Mutating a Minibinder Against a Microgenomates Toxin

The target is a toxin from the Microgenomates group, or possibly one domain of it: MKPVRFSEEKNAWLKVNRGIDFEEISKSIKKGKIVKVINHPNKKRYPKQRMFLVNSRNYIFIVPFIEESEYIFLKTIYPSRKYTKQYLKVRRILK

We start from this 90-residue minibinder: MSVFDIYIVEDHDFDGIDFGVEIEDEKGEMYALFITAKSVESGKEELKETFENIKEKLEKKYGKELVDKLYEELLKILEEKVKKFLKSLQ

Computed backbone of the complex, before any changes:
Amino acid sequence: MKPVRFSEEKNAWLKVNRGIDFEEISKSIKKGKIVKVINHPNKKRYPKQRMFLVNSRNYIFIVPFIEESEYIFLKTIYPSRKYTKQYLKVRRILK
Amino acid sequence: MSVFDIYIVEDHDFDGIDFGVEIEDEKGEMYALFITAKSVESGKEELKETFENIKEKLEKKYGKELVDKLYEELLKILEEKVKKFLKSLQ
């Protein structure tokens, strides 16, 4: 996987205001905690933007990103009730 | 009375605001919308575009009247939040 990059200002904001940051997300990605990669739902406007669904702290976070030639740029981190219900309920039923 | 619960996460940038919107229906099914707004007008246009992805499914379940009310509520919330954010950039 290409190196991960992000805005340091956004990273600091996320840590203070949302209690999670790109450094934690990057660690989870390195541990193989991406449960899915999806396209941005507005493909007409954002045809190149995709989203990681990342398991961190037993919760699913949506991480929009753009892949560049030399790196992957992470845009932000949204907690997701939808994907936590979808992916972690199934994972908790012993398999 | 609301058939739908709306959860919004705001993400502020230097020239705009991003919304992660999740909608939960009465049966617990969740729908996700993502909107970037640099103005009230551009935000409304993006909401219209992305809402089309879930509109047919919701209308089949709940009928057009309730889905239209949901859409109008989302428009009002988006407009209020975008106006507040743009004012803060003064």

The site on the target is mostly loops and helices. It includes the basic residues Lys10, Arg18, Arg81, Lys82 and Lys85, a loop carrying Asn42, Arg45 and Tyr46, and a largely nonpolar patch made of Pro41, Met51, Ile62 and Tyr78. The binder meets it with three strands and its first helix. Every structure and every effect on binding described here is computed by a prediction model, and none is measured. Each mutant is built on the parent sequence, meaning the best binder design so far, and is compared with it.

Q: What happens with D18A, which trims an aspartate in the binder's second strand to alanine?

A: Predicted binding is greatly improved. Both the old and the new side chain only graze the target's Tyr78, but elsewhere the binder's Glu22 now rests against the target's Arg81 and Lys82. One plausible reading is that the aspartate pays a price for holding a charge near an aromatic surface with no salt bridge in return. D18A enters the parent sequence.

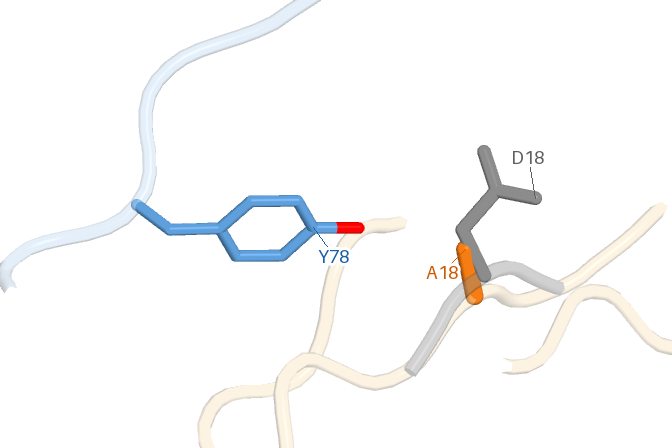
D18A, with the old side chain in gray, the new one in orange and the target's Tyr78 in blue. Here and below, any dashes link polar atoms that lie close in one sampled model; some don't hold up in repeat predictions, and the text doesn't count them.

Q: How does the binder respond to E46V, in its first helix?

A: This mutant is less likely to bind, by the model. The binder's Glu46 lies against the target's Arg45 and Tyr46, forming a salt bridge with the arginine and a hydrogen bond with the tyrosine. Valine can form neither and keeps only the packing against Arg45. The binder's Thr36 picks up a hydrogen bond to that tyrosine, apparently too little to compensate, so we keep glutamate.

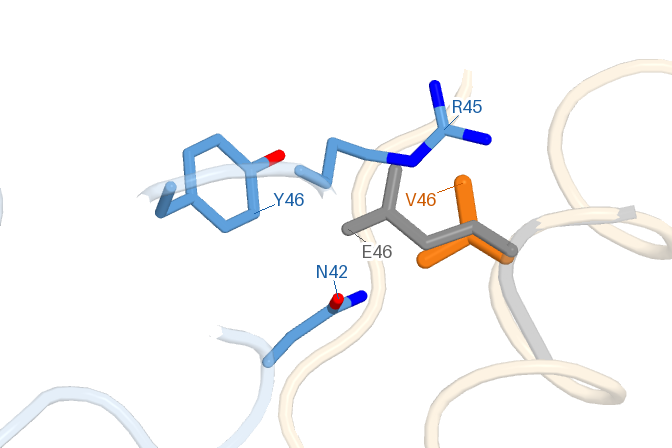
E46V beside the target's Asn42, Arg45 and Tyr46.

Q: What about D11S/A18S, which puts a serine in each of the first two strands?

A: Predicted binding is improved. At binder position 11, the salt bridge to the target's Lys10 becomes a hydrogen bond, while the hydrogen bond to its Thr76 and the packing against its Tyr78 remain. The binder's Ser18 brushes Tyr78 just as alanine does. These contacts offer no obvious reason for the gain, and we cannot credit either serine alone. Both are carried forward.

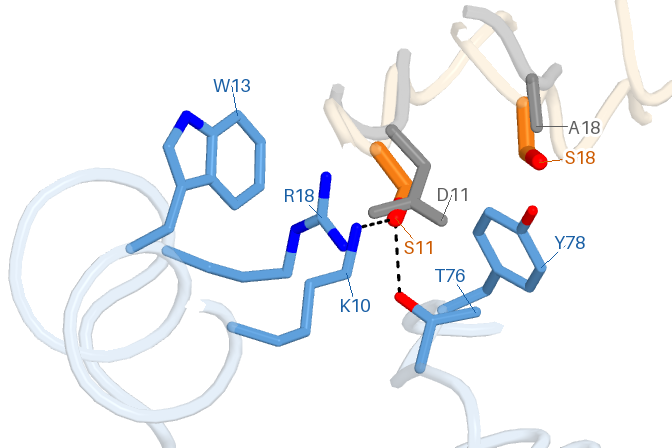
D11S/A18S with the target's Lys10, Trp13, Arg18, Thr76 and Tyr78.

Q: Suppose we make D13A, in the loop after the first strand. What would you expect?

A: The mutation is computed to be highly unfavorable. In the parent sequence, Asp13 forms a salt bridge with the target's Lys10; with alanine there, the model cannot place the binder reliably. This charge pair may matter especially now that binder position 11 is neutral. Asp13 stays.

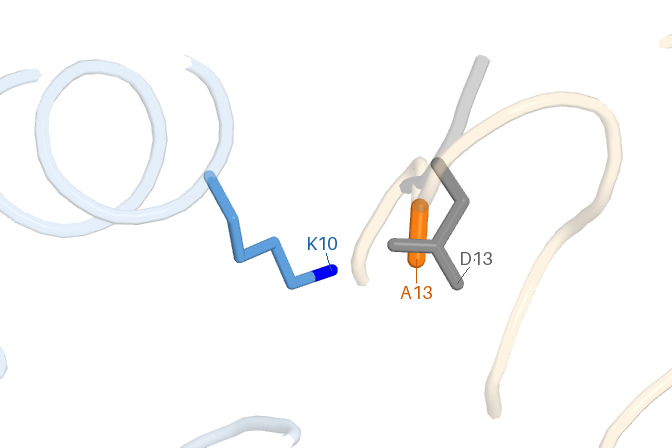
D13A, overlaid on the parent's pose, near the target's Lys10.

Q: What does S11Y do, bringing an aromatic ring to the first strand?

A: It sharply reduces predicted binding and is dropped. The binder's Ser11 hydrogen bonds to the target's Lys10 and Thr76 while sitting against its Tyr78. The mutant yields no dependable complex to inspect. Tyrosine still has a hydroxyl, but carries it much farther from the backbone, and the ring is probably too large for a spot that accepts aspartate and serine.

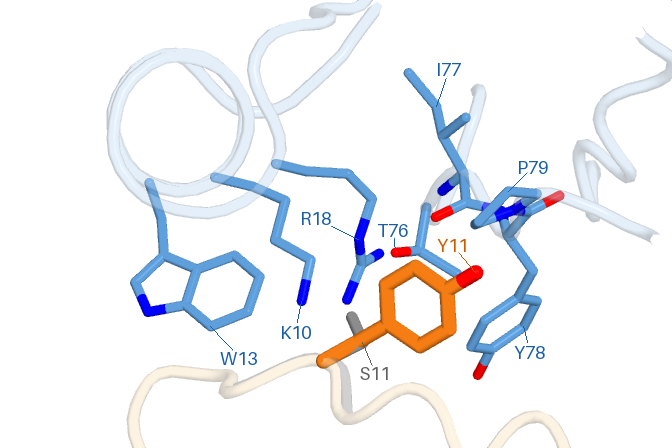
S11Y on the parent's pose, among target residues including Lys10, Thr76 and Tyr78.

Q: Now take M30F/F34N, both in the third strand. How does this mutant fare?

A: It is far less likely to bind, by the model, and its position on the target is uncertain. In the parent sequence, Met30 lies along the target's Arg81 and Lys82, with a backbone hydrogen bond to the latter, while Phe34 nestles among the target's Pro41, Met51, Ile62 and Tyr78. A small polar amide seems a poor substitute for that ring, although this pair does not separate the two mutations. Neither is kept.

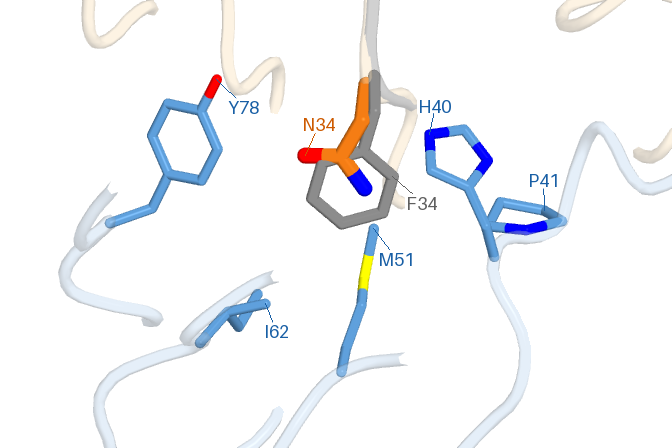
F34N on the parent's pose, with the target's His40, Pro41, Met51, Ile62 and Tyr78.

Q: What does E46V do now that the parent sequence carries the two serines?

A: Predicted binding is reduced, this time by a wide margin. Valine again removes the carboxylate that bonds to the target's Arg45 and Tyr46, and here no convincing bound arrangement emerges. The size of a penalty can evidently depend on the rest of the sequence. Glu46 remains in the binder.

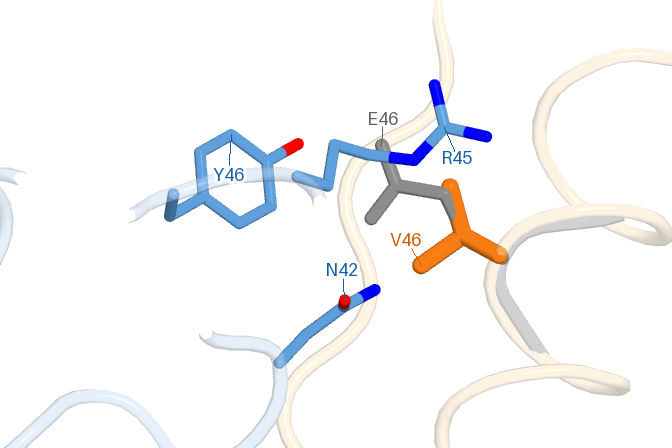
E46V superimposed on the parent's pose, next to the target's Asn42, Arg45 and Tyr46.

Q: V9A/E46F shrinks a side chain in the first strand and enlarges one in the helix. What is the result?

A: The pair is computed to be strongly unfavorable and is set aside. The binder's Val9 normally presses against the target's Tyr78 and Pro79, and alanine would cover less of them. Phenylalanine could in principle stack on the target's Arg45 or Tyr46, but cannot reproduce glutamate's polar bonds. With no trustworthy structure for the mutant, either loss or both could be responsible.

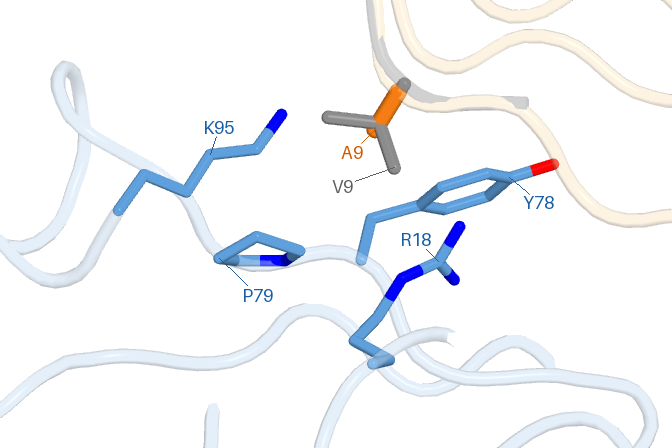
V9A on the parent's pose, with the target's Arg18, Tyr78, Pro79 and Lys95.

Q: And if both mutations lie in the first helix, as in E46L/N53H?

A: Predicted binding is greatly reduced, and the model fails to settle on a complex. Leucine approaches glutamate in size but has no charge to offer the target's Arg45. The binder's Asn53 hydrogen bonds to the backbone of the target's Pro41, a geometry histidine may not match. We cannot apportion the loss, and the parent sequence stands.

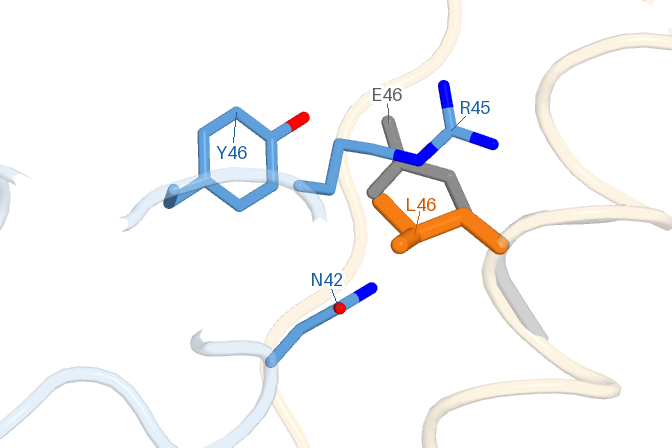
E46L overlaid on the parent's pose, facing the target's Asn42, Arg45 and Tyr46.

Q: What follows from changing two neighbors in the first strand, E10H/S11N?

A: By the model, this mutant is much less likely to bind, so it goes no further. The binder's Glu10 makes a backbone hydrogen bond with the target's Arg18, and its Ser11 bonds to the target's Lys10 and Thr76. The mutant's own contacts cannot be read reliably. Asparagine is about as large as the aspartate we start with, so bulk at position 11 is not a sufficient explanation, and the cause stays open.

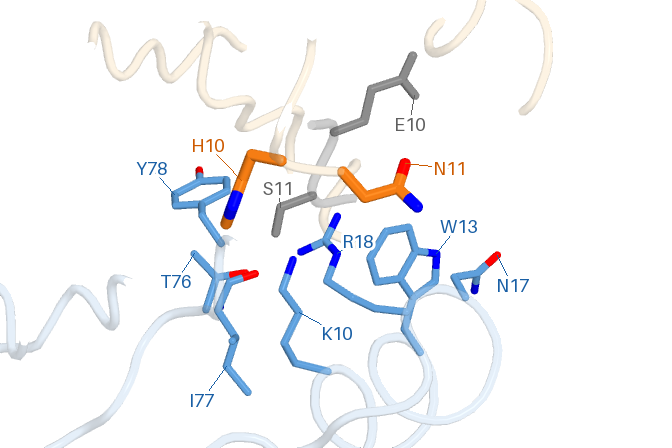
E10H/S11N on the parent's pose, with target residues including Lys10, Arg18, Thr76 and Tyr78.

Q: G16E/E46V adds a glutamate to a binder loop and takes one from the helix. How does that trade work out?

A: It is computed to be very unfavorable, leaving the binder without a well-defined place on the target. The binder's Gly16 has no consistent target contact, and an acid there evidently does not replace the one facing the target's Arg45. Since E46V alone is already very costly in this parent sequence, we learn little about G16E. Both are discarded.

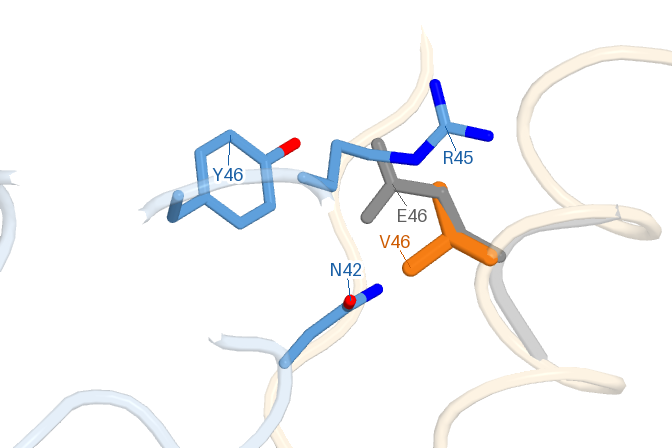
E46V, drawn on the parent's pose with the target's Asn42, Arg45 and Tyr46.

Q: What happens when G20L gives a glycine in the second strand a side chain?

A: The mutant is more likely to bind, by the model. The binder's Gly20 hardly reaches the target's Tyr78, whereas leucine packs against both that ring and the target's Ile62. The binder's Phe34 touches these same residues, so leucine probably extends the nonpolar contact by filling space nearby. The binder's Glu22 stops packing against the target's Lys82, but the balance is favorable and G20L joins the parent sequence.

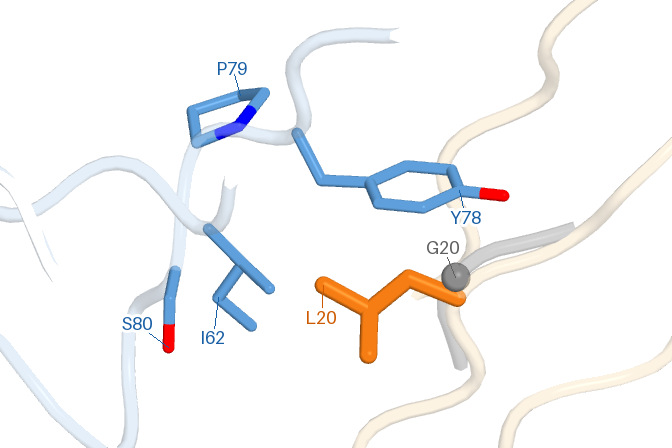
G20L with the target's Ile62, Tyr78, Pro79 and Ser80.

Q: What if we reverse a charge in the helix with E46K?

A: Predicted binding is severely reduced. Where glutamate bonds to the target's Arg45 and Tyr46, lysine finds no lasting partner, and the binder sits on the target differently. Repulsion between lysine and arginine may add to the loss of those bonds. We retain glutamate.

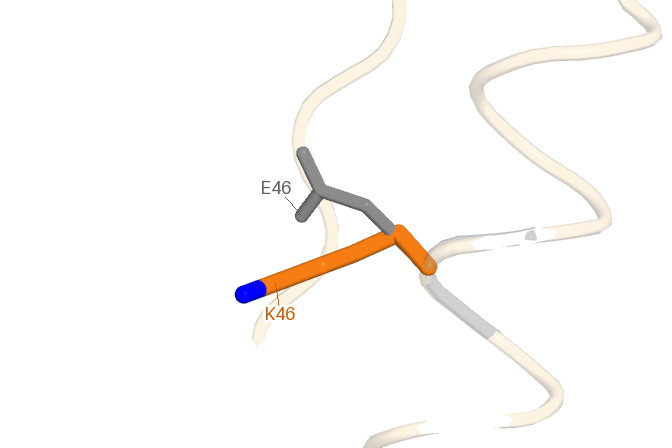
E46K, with the parent binder laid onto the mutant's pose and no target residue drawn.

Q: Y7F removes a hydroxyl from the first strand. What does that do?

A: Predicted binding is essentially unchanged. Either ring lies against the target's Arg81, which suggests that the aromatic surface makes this contact and the hydroxyl adds little. With no clear gain, the parent sequence keeps Tyr7.

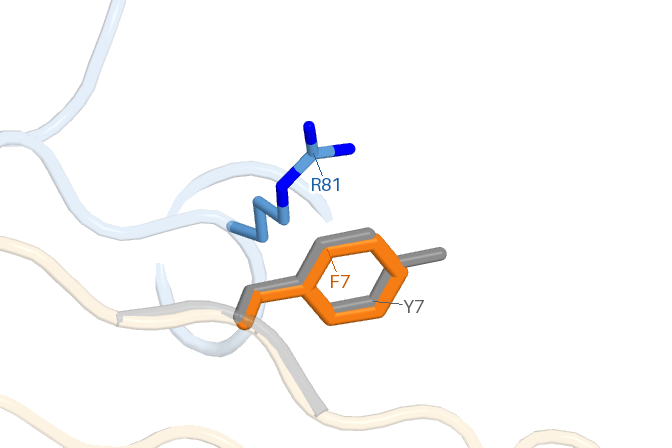
Y7F alongside the target's Arg81.

Q: How about V21I/F34N, in the second and third strands?

A: This combination is computed to be highly unfavorable, gives no credible complex and is not adopted. The binder's Val21 makes no regular contact with the target, while its Phe34 covers the nonpolar patch. Suspicion falls on F34N, though isoleucine could also disturb the binder's own packing.

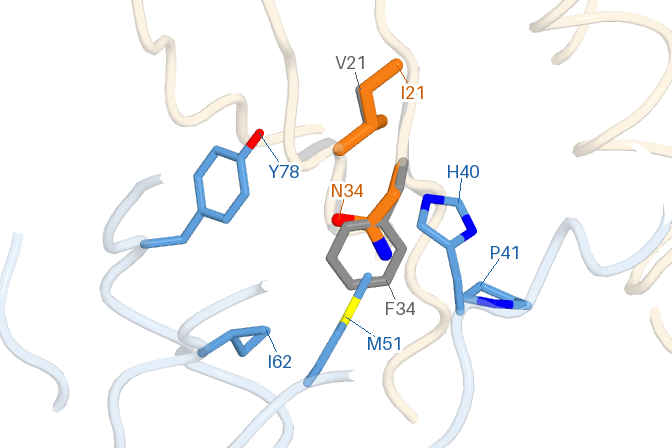
V21I/F34N on the parent's pose, with the target's His40, Pro41, Met51, Ile62 and Tyr78.

Q: What do you expect from M30Y, in the third strand?

A: The mutation leaves predicted binding about the same. Like methionine, tyrosine lies against the target's Arg81, Lys82 and Lys85, whose long side chains offer hydrocarbon surface as well as charge. The backbone hydrogen bond to Lys82 disappears, as does the salt bridge from the binder's Glu24 to Lys85. Either these bonds contribute little or the ring makes up for them. Met30 stays in the parent sequence.

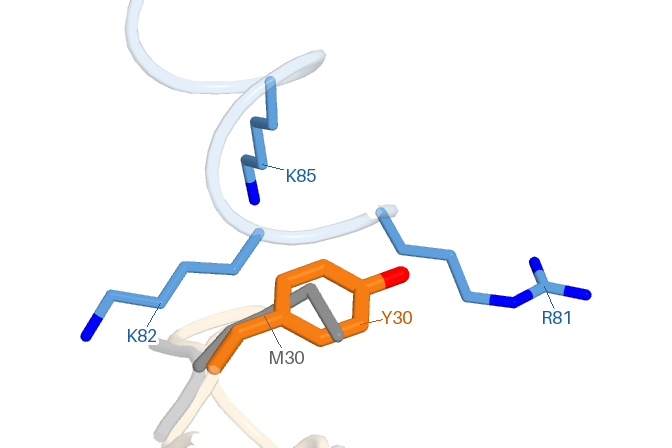
M30Y with the target's Arg81, Lys82 and Lys85.

Q: Back in the second strand, what is the effect of S18V?

A: The model finds this mutant far less likely to bind. Serine skims the target's Tyr78, and valine skims its Tyr46 as well, but the larger changes lie elsewhere. The binder's Phe34 gains a backbone hydrogen bond to the target's Asn42, and its Thr36 engages the target's Arg45 and Tyr46. Meanwhile the binder's Asp13 loses its salt bridge to the target's Lys10, and its His12 and Leu20 come away from the target's Trp13 and Ile62, respectively. The branched side chain may nudge the binder toward one side of the site at the expense of the other. Serine is retained.

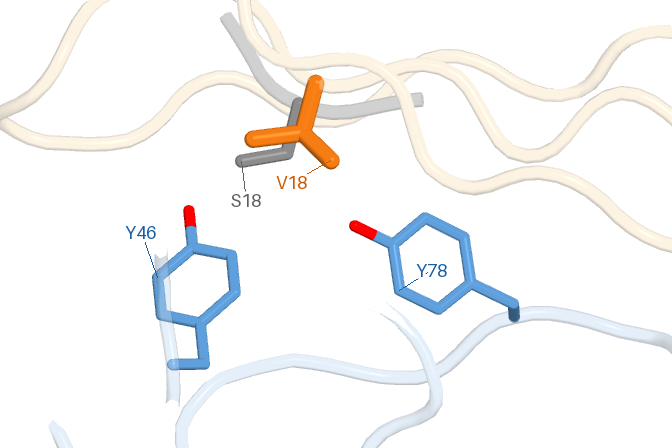
S18V near the target's Tyr46 and Tyr78.

Q: What does F34N do by itself?

A: It greatly reduces predicted binding. The parent's phenylalanine ring touches the target's Pro41, Met51, Ile62 and Tyr78, and without it the model cannot dock the binder with any assurance. Asparagine is presumably too short and too polar for this patch, even with Leu20 present in the binder. F34N alone could therefore account for the losses in both pairs containing it, although that does not clear its partners. Phe34 stays.

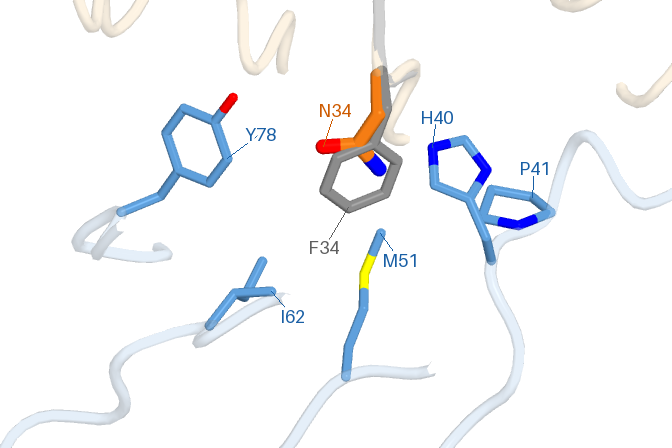
F34N placed on the parent's pose, amid the target's His40, Pro41, Met51, Ile62 and Tyr78.

The best design overall carries D11S/D18S/G20L relative to the start, with greatly improved predicted binding and a confidently modelled interface: MSVFDIYIVESHDFDGISFLVEIEDEKGEMYALFITAKSVESGKEELKETFENIKEKLEKKYGKELVDKLYEELLKILEEKVKKFLKSLQ

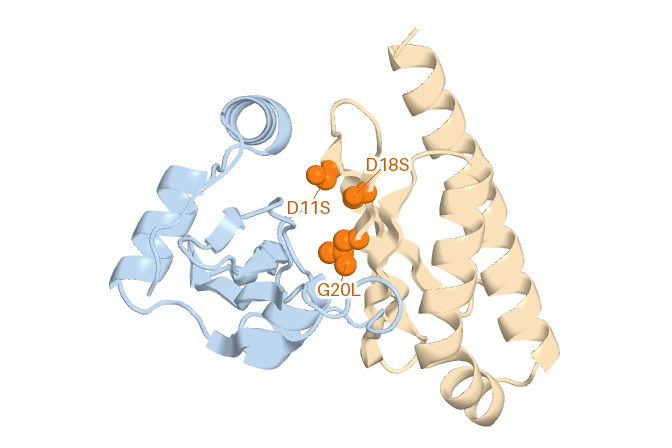
The whole final complex, with the target in pale blue, the binder in pale orange and the side chains that differ from the start as orange spheres.

So what does this target want from a binder? The predictions favor nonpolar side chains over the patch around its Ile62 and Tyr78, namely phenylalanine at binder position 34 and leucine at 20. They also favor two well-placed acids: the binder's Glu46 against the target's Arg45 and Tyr46, and its Asp13 against the target's Lys10. Binder positions 11 and 18 do best with small, uncharged residues, serine at the former and alanine or serine at the latter.

There is more freedom opposite the target's Arg81, Lys82 and Lys85, where the model accepts tyrosine or phenylalanine at binder position 7 and methionine or tyrosine at 30. The binder's Val9, Glu22, Glu49 and Asn53 also make contacts, but no mutant isolates their worth. The predictions argue against a small polar residue at position 34, a large ring at 11, aspartate or valine at 18, and giving up the negative charge at 13 or 46.